Mutating a minibinder against a Bacteroidota Activator of HSP90 ATPase

The binder, a helical protein of 90 residues, covered a surface on the Activator of HSP90 ATPase from Bacteroidota that had helices on one side and strands and loops on the other. All structures and binding effects here were computed, not measured, and may be mistaken.

Target sequence: MQNEIKQTWSFPQPPQEVWEYLTKPDLLEQWLGKTDFQPTVGHKFRFVSPYCNDSYCEVLEVVPFTRLSFSWQKRSLKDDKPFNSKVVWTLVPKPNGTELQLVHNGFTALEDLDGHDKGWIACAKQLEELLNTVES

Starting binder: MSKEEERKEKIEKLLELARKLAEKMGIDPRFIEKAVEELKEGSKDTKKILKRLREYFGDMYFWAKRLKDKEAKEIAKELLKLVDELMEEE

Co-folded model of the target and the binder:
């Protein structure tokens, strides 16, 4: 329980458009990180960190326009050993757009939990800005 | 000022700025404080500690940039500079 992150973010676009920002590498790079993501269960990929602590991932579930989940391996701030966790992105249609529900669980150290929570907030703020500058 | 005194001042400045950054960004400072205490002790693992700090402050720089927090970004940049200088002294 205390080992998971839950965040909710809202966007004015429909789920199909938000999904592009979750699944296309050139769009993911604009808010999260450089990646070789492909939406295929079992595909292994990474998010490149500018400071050399990359996230190593594997696609676990793809439900188009609705849910994407993947594993997330990173080196722990506590002991510099790899730890494994899981990210789930769920898109929920709303009358005026889409809600992104982010769940990240599997943390074993408070330092890693706190850092990732702040990192997701920072990245999601960037995504929010990107999508809020698209005029309708 | 001697080499040892310069290093000690850099470590003290690192701690001061890191606490300021953690407060600014709402992050628990205990990891940073523990890591800096290990640096002060002159551990044989100093290079490893500095590498972990570099990765940590790098993430904070990236996050501050995304949050458009210019003050936090500049503090993180200064922290990265101090870590790089300390790493070269090893």
């Amino acid at each position: 329980m205390q080992n998971e992150i839950k965040q909710t973010w809202s966007f004015p676009q429909p789920p199909q458009e938000v999904w592009e920002y979750l699944t296309k590498p050139d769009l993911l790079e604009q808010w999260l990180g450089k990646t070789d993501f492909q939406p295929t269960v079992g595909h292994k990929f990474r998010f490149v960190s500018p400071y050399c602590n990359d996230s190593y991932c594997e696609v676990l579930e793809v439900v188009p326009f609705t849910r994407l989940s993947f594993s997330w391996q990173k080196r722990s701030l506590k002991d510099d050993k790899p730890f494994n966790s899981k990210v789930v992105w769920t898109l929920v249609p709303k009358p005026n757009g889409t809600e992104l529900q982010l769940v990240h669980n599997g943390f074993t150290a408070l330092e890693d939990l706190d850092g990732h929570d702040k990192g997701w907030i920072a990245c999601a703020k960037q995504l929010e800005e990107l999508l809020n500058t698209v005029e309708s | 000022m001697s080499k040892e005194e310069e290093r000690k001042e850099k470590i003290e400045k690192l701690l001061e700025l890191a606490r300021k950054l953690a407060e600014k960004m709402g992050i628990d400072p205990r990891f940073i404080e523990k890591a800096v205490e290990e640096l002060k002790e002159g551990s044989k693992d100093t290079k490893k500690i500095l590498k972990r700090l570099r990765e940590y402050f790098g993430d904070m720089y990236f996050w501050a940039k995304r949050l458009k927090d210019k003050e936090a970004k500049e503090i993180a940049k200064e922290l990265l500079k101090l870590v790089d200088e300390l790493m070269e002294e090893e």

On the helical side, the target offered a small nonpolar patch at Ala122 and Cys123, ringed by Asp114, Lys118, Gln126 and Glu129. On the other side, it presented Pro50, Tyr51 and Leu77 among the charges of Lys74 and Asp80. The binder laid its third helix across both, while the loop after its first helix ran past the target's Asp114 and Lys118. Each candidate was made from the best design up to that point, the working design, and compared with it.

Candidate 1. R30I replaced an arginine in the binder's second helix that only grazed the target's Leu110. Under this mutation, predicted affinity went down, and the starting design stayed. Ile30 found no steady partner, and the binder's Gly26 and Asp28 lost their backbone hydrogen bonds to the target's Lys118 and Asp114. A β-branched residue may have sat poorly here and disturbed the preceding loop.

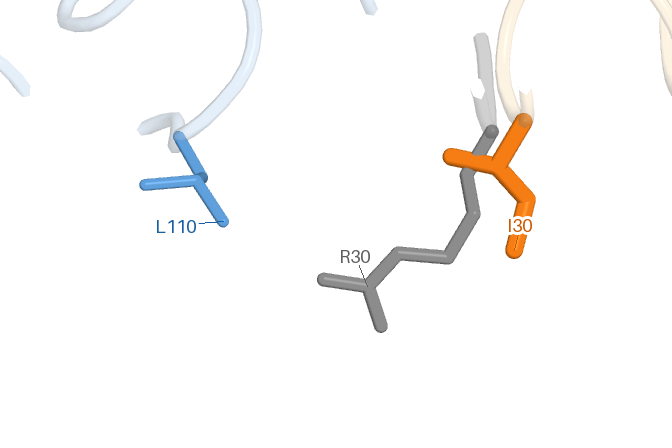
R30I near the target's Leu110, with the old side chain in gray, the new one in orange and target residues in blue. The close-ups each come from a single predicted structure, whose polar contacts are dashed; only those that persist from model to model count as bonds in the text.

Candidate 2. G26D put a side chain on the loop glycine that made a backbone hydrogen bond with the target's Lys118. The variant showed better predicted binding and became the working design. Asp26 kept that bond and also packed against Lys118, where a negative charge plausibly suited the lysine. Farther off, the binder's Lys48 gained a salt bridge to the target's Asp80 while its Asp59 lost one to Lys74, so the benefit may not have been purely local.

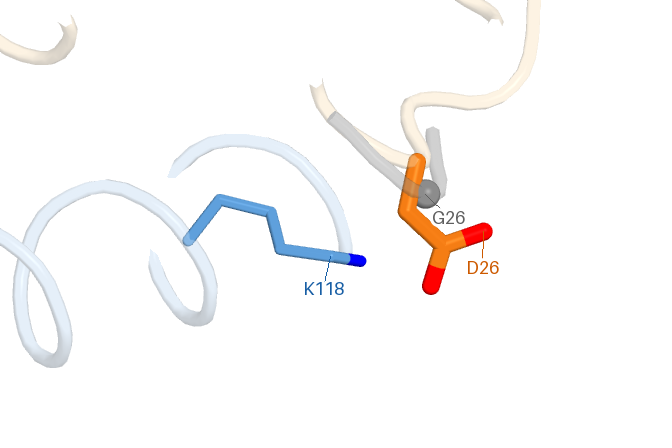
G26D beside the target's Lys118.

Candidate 3. R66H changed a third-helix arginine that hydrogen-bonded to the backbone of the target's Trp31 and Leu32 and lay against Leu32, Ala122, Cys123 and Gln126. With histidine there, the binder likely ranked far below the working design, and the mutation was dropped. His66 kept the Trp31 bond and most of the packing but no longer reached Leu32, and the Lys48 salt bridge went too. A short, mostly neutral ring was probably a poor substitute for a long cation reaching toward backbone carbonyls.

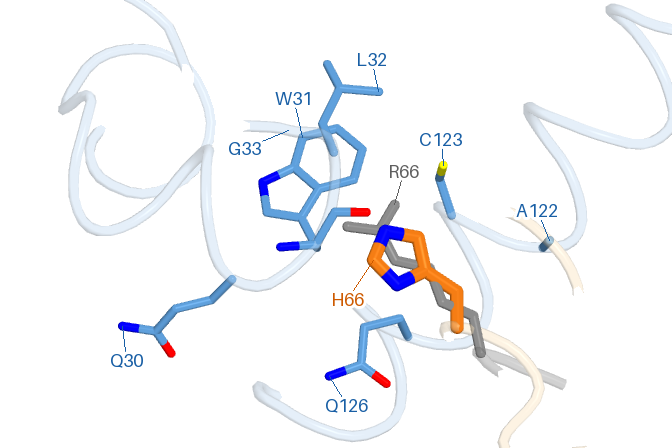
R66H among the target's Trp31, Leu32, Ala122, Cys123 and Gln126.

Candidate 4. L67S altered the next residue, a leucine resting on the target's Ala122 and Lys125. The predicted effect was strongly unfavorable for binding, and the leucine stayed. The variant could not be placed on the target with confidence, leaving no new contacts to read. Presumably serine was too small and polar to cover the alanine and the lysine's aliphatic stem.

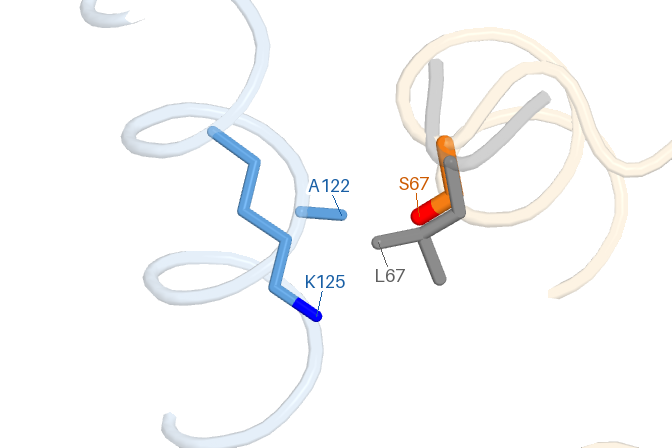
L67S with the target's Ala122 and Lys125.

Candidate 5. R54K exchanged one cation for another at a third-helix position that packed against the target's Tyr51. The short version was likely better binding, and Lys54 joined the working design. The lysine only brushed Tyr51 in this model, and nothing else shifted, so the contacts did not explain the gain.

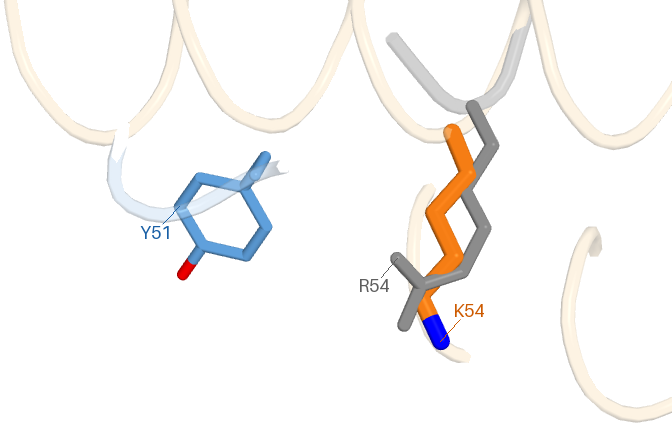
R54K next to the target's Tyr51.

Candidate 6. D28P/F31Y/Y56S/F62Y changed four interface residues. The binder's Asp28 had touched the target's Asp114 and made a backbone hydrogen bond with it, Phe31 and Tyr56 had both leaned on Leu77, and Phe62 had covered Pro50. Applied to the working design, the set was predicted to disfavor binding heavily and was discarded. No reliable binding position emerged. Proline lacks a backbone NH to donate, and serine gives up an aromatic surface, but no single mutation could be blamed.

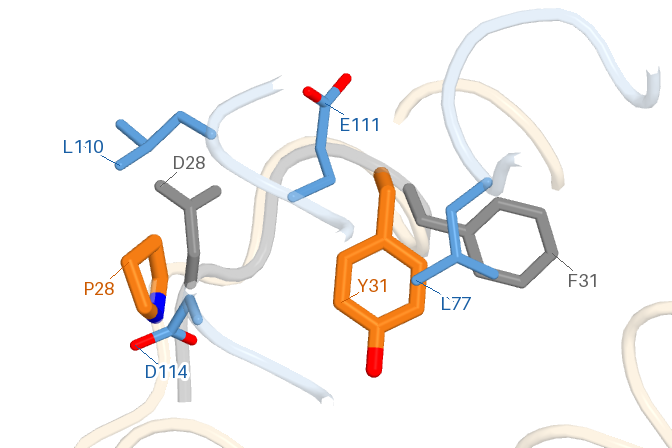
F31Y and D28P near the target's Leu77, Leu110, Glu111 and Asp114, with the variant superposed on the earlier design's pose.

Candidate 7. K48S removed the third-helix lysine that formed a salt bridge with the target's Asp80. Modelled affinity fell under this mutation, and the working design was unchanged. Ser48 hardly reached Asp80, and the binder's Arg52 lost its bridge to that residue as well. The binder's Lys51 took over the pairing, but near the target's like-charged Arg75, which may have made it an incomplete replacement in this background.

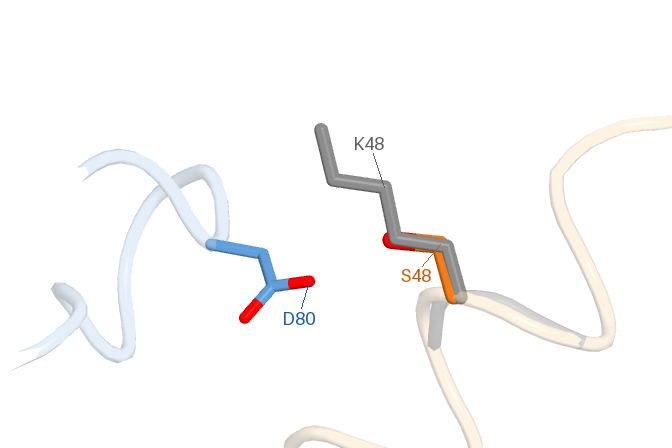
K48S beside the target's Asp80, with the old binder superposed on the new pose.

Candidate 8. K13R/R30E/W63N/R66K began with a lysine that had no steady target contact and an arginine now resting on the target's Glu111. The binder's Trp63 had spread over Gly115, Lys118, Gly119 and Ala122, while Arg66 had bonded to the Trp31 backbone and packed on Trp31, Ala122, Cys123 and Gln126. This variant showed poorer predicted binding and was not kept. Arg13 and Glu30 held no target contact, Asn63 touched only Ala122, and Lys66 hydrogen-bonded to Trp31 and Gln126. The binder's Asp26 and Ile27 both let go of Lys118. Repulsion between Glu30 and the target's Glu111 was one possible cause, though it was not tested alone.

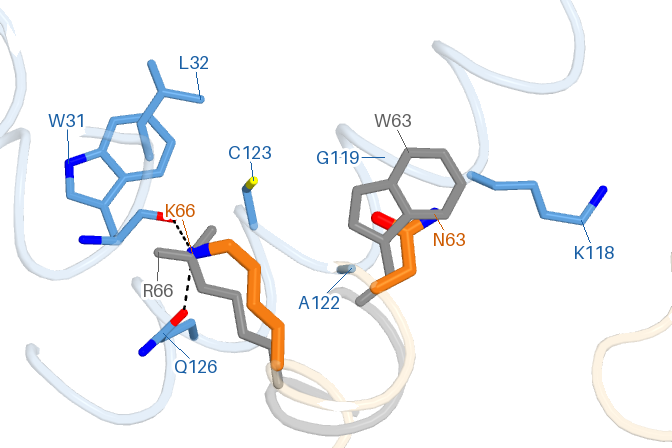
R66K and W63N with the target's Trp31, Leu32, Lys118, Ala122, Cys123 and Gln126.

Candidate 9. K48S/E55S/W63N/R66K combined three mutations already seen with the replacement of Glu55, which had packed on the target's Cys52 and Asn53 and formed a salt bridge with Arg75. As before, Lys48 had paired with Asp80, and Trp63 and Arg66 had lain on the patch around Ala122. With these four, the binder likely ranked above the working design, and all were carried forward. Ser55 hydrogen-bonded to Asn53, Lys66 bonded to the backbone of both Trp31 and Leu32, and Asn63 touched just Ala122. Lys51 again picked up Asp80. Since K48S alone and the other set containing W63N/R66K had both lost, it was tempting to credit Ser55, but no variant isolated it and the mutations may have depended on one another.

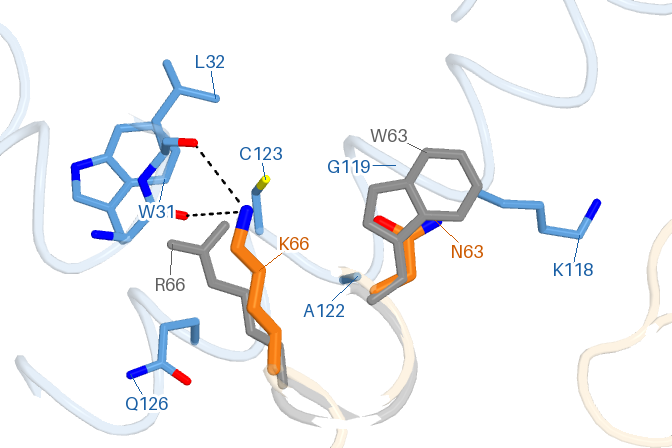
R66K and W63N with the target's Trp31, Leu32, Lys118, Ala122, Cys123 and Gln126.

Candidate 10. D84Q neutralized an aspartate in the binder's fourth helix that had no lasting contact with the target. Its computed effect was about neutral for binding, so Asp84 remained. Gln84 made no contact either, as suited a position outside the interface.

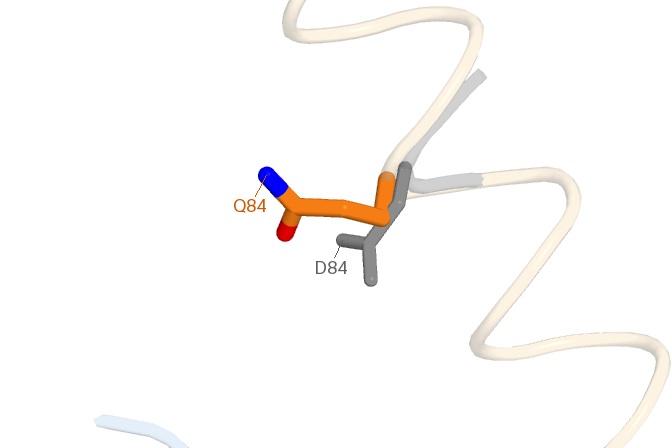
D84Q, with no target residue near enough to be drawn.

Candidate 11. F31Y, now alone, added a hydroxyl to the binder ring that packed on the target's Leu77 and Glu111. In short, binding was likely worse, and phenylalanine stayed. Tyr31 kept Glu111 but traded Leu77 for Leu110. The polar tip may have steered the ring away from its nonpolar seat.

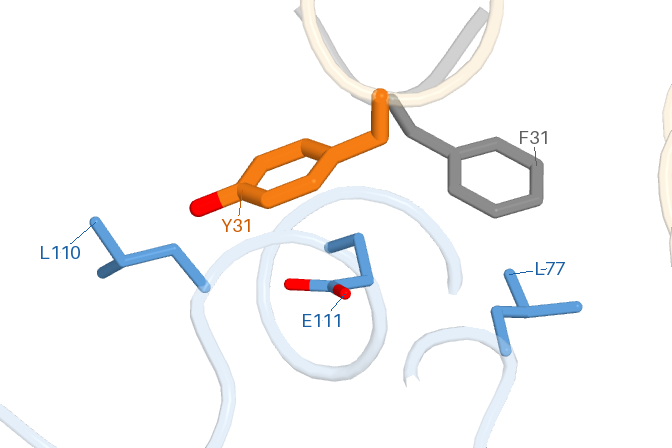
F31Y among the target's Leu77, Leu110 and Glu111.

Candidate 12. K51R changed the binder lysine that bridged to the target's Asp80 while lying close to Arg75. Applied to the working design, it was predicted to be roughly binding-neutral and was not adopted. Arg51 kept the salt bridge and no longer crowded Arg75. Either cation apparently served.

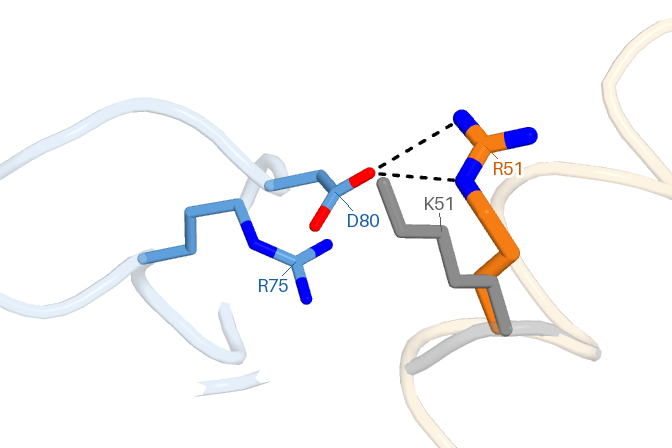
K51R with the target's Arg75 and Asp80.

Candidate 13. K66F put an aromatic ring in place of the lysine that bonded to the target's Trp31 and Leu32 backbone and packed on Ala122, Cys123 and Gln126. Under this mutation, expected affinity declined, and Lys66 was retained. Phe66 preserved the packing and added Trp31, but its side chain could donate no hydrogen bonds. Taken with the histidine result, this suggested that filling the site mattered less than delivering a charged donor on a flexible stem.

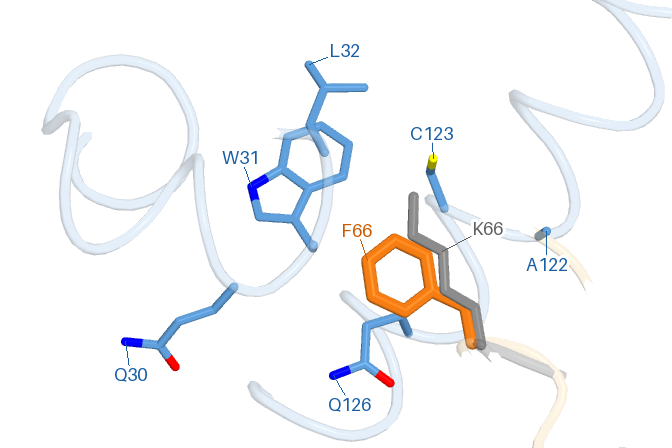
K66F among the target's Trp31, Leu32, Ala122, Cys123 and Gln126.

Candidate 14. F62Y, also now alone, modified the binder ring lying on the target's Pro50 and Tyr51. The variant showed essentially unchanged predicted binding, and the working design stood. Tyr62 lost Tyr51 but stayed on Pro50, so ring against proline was probably the more important contact.

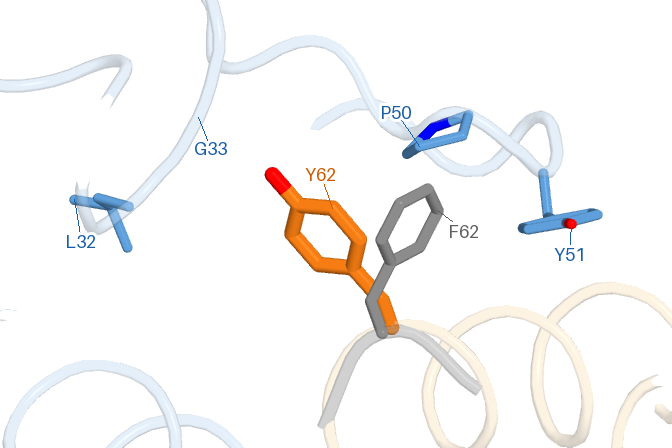
F62Y near the target's Pro50 and Tyr51.

Candidate 15. L67Y enlarged the binder leucine that sat on the target's Ala122 and Lys125. With tyrosine, the binder likely ranked below the working design, which kept Leu67. Tyr67 touched the same two residues, but the binder's Asp28 lost its backbone hydrogen bond to Asp114. The ring may have been bulky enough to nudge the binder, where serine had probably been too small.

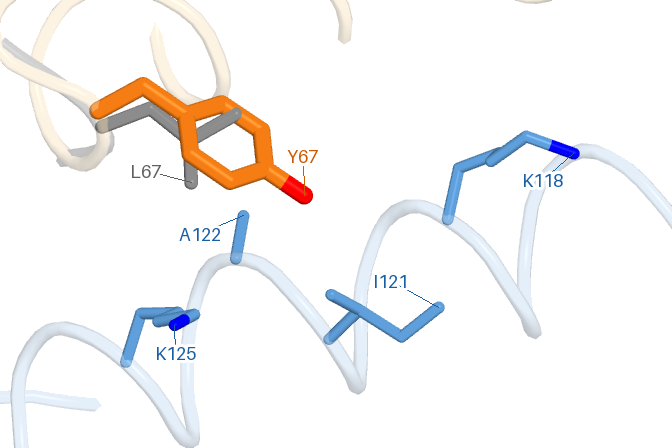
L67Y with the target's Lys118, Ile121, Ala122 and Lys125.

Candidate 16. D59E lengthened the third-helix aspartate that formed a salt bridge with the target's Lys74. The predicted effect was unfavorable for binding, and the mutation was left out. Glu59 kept the bridge and added packing on Cys52, while the binder's Tyr61 replaced Lys54 against the target's Tyr51. The extra methylene may have shifted the helix, though the contacts gave no clear reason for the loss.

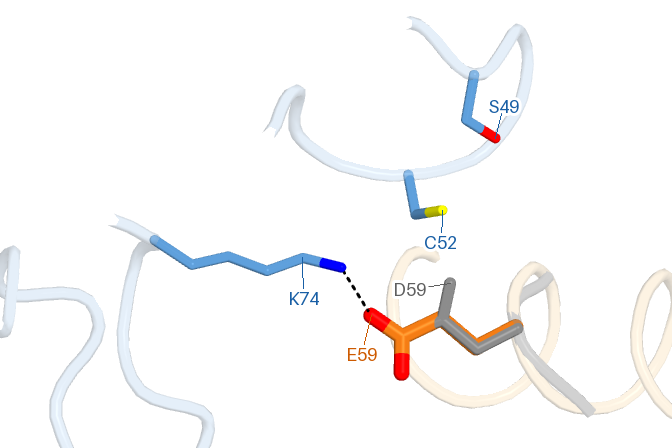
D59E near the target's Ser49, Cys52 and Lys74.

The best design overall was candidate 9, carrying G26D/K48S/R54K/E55S/W63N/R66K. It was predicted to bind far better than the starting design, with a confidently modelled interface.

Final binder: MSKEEERKEKIEKLLELARKLAEKMDIDPRFIEKAVEELKEGSKDTKSILKRLKSYFGDMYFNAKKLKDKEAKEIAKELLKLVDELMEEE

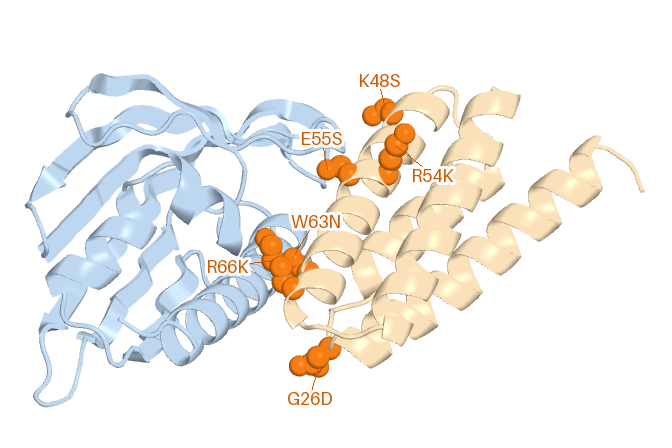
The final complex, with the target in pale blue, the binder in pale orange and the side chains that differ from the start as orange spheres.

On the target's helical side, the predictions favored a long, flexible cation at binder position 66, reaching the backbone of the target's Trp31 and Leu32, and a medium-sized aliphatic residue, leucine, at 67 over Ala122 and Lys125. They also favored aspartate at 26 beside the target's Lys118, in a loop that kept its backbone hydrogen bonds to Lys118 and Asp114. A large aromatic at 63 was dispensable, at least alongside other mutations.

On the other side, they favored phenylalanine at binder position 31 against the target's Leu77, either phenylalanine or tyrosine at 62 on Pro50, and the shorter acid at 59 for Lys74. Lysine was preferred to arginine at 54, either cation at 51 could meet Asp80, and serine at 55 facing Asn53 belonged to the best combination. The changes to avoid, by these predictions, were rings at 66, serine or tyrosine at 67, tyrosine at 31, isoleucine at 30, glutamate at 59, and removing Lys48 with no accompanying changes.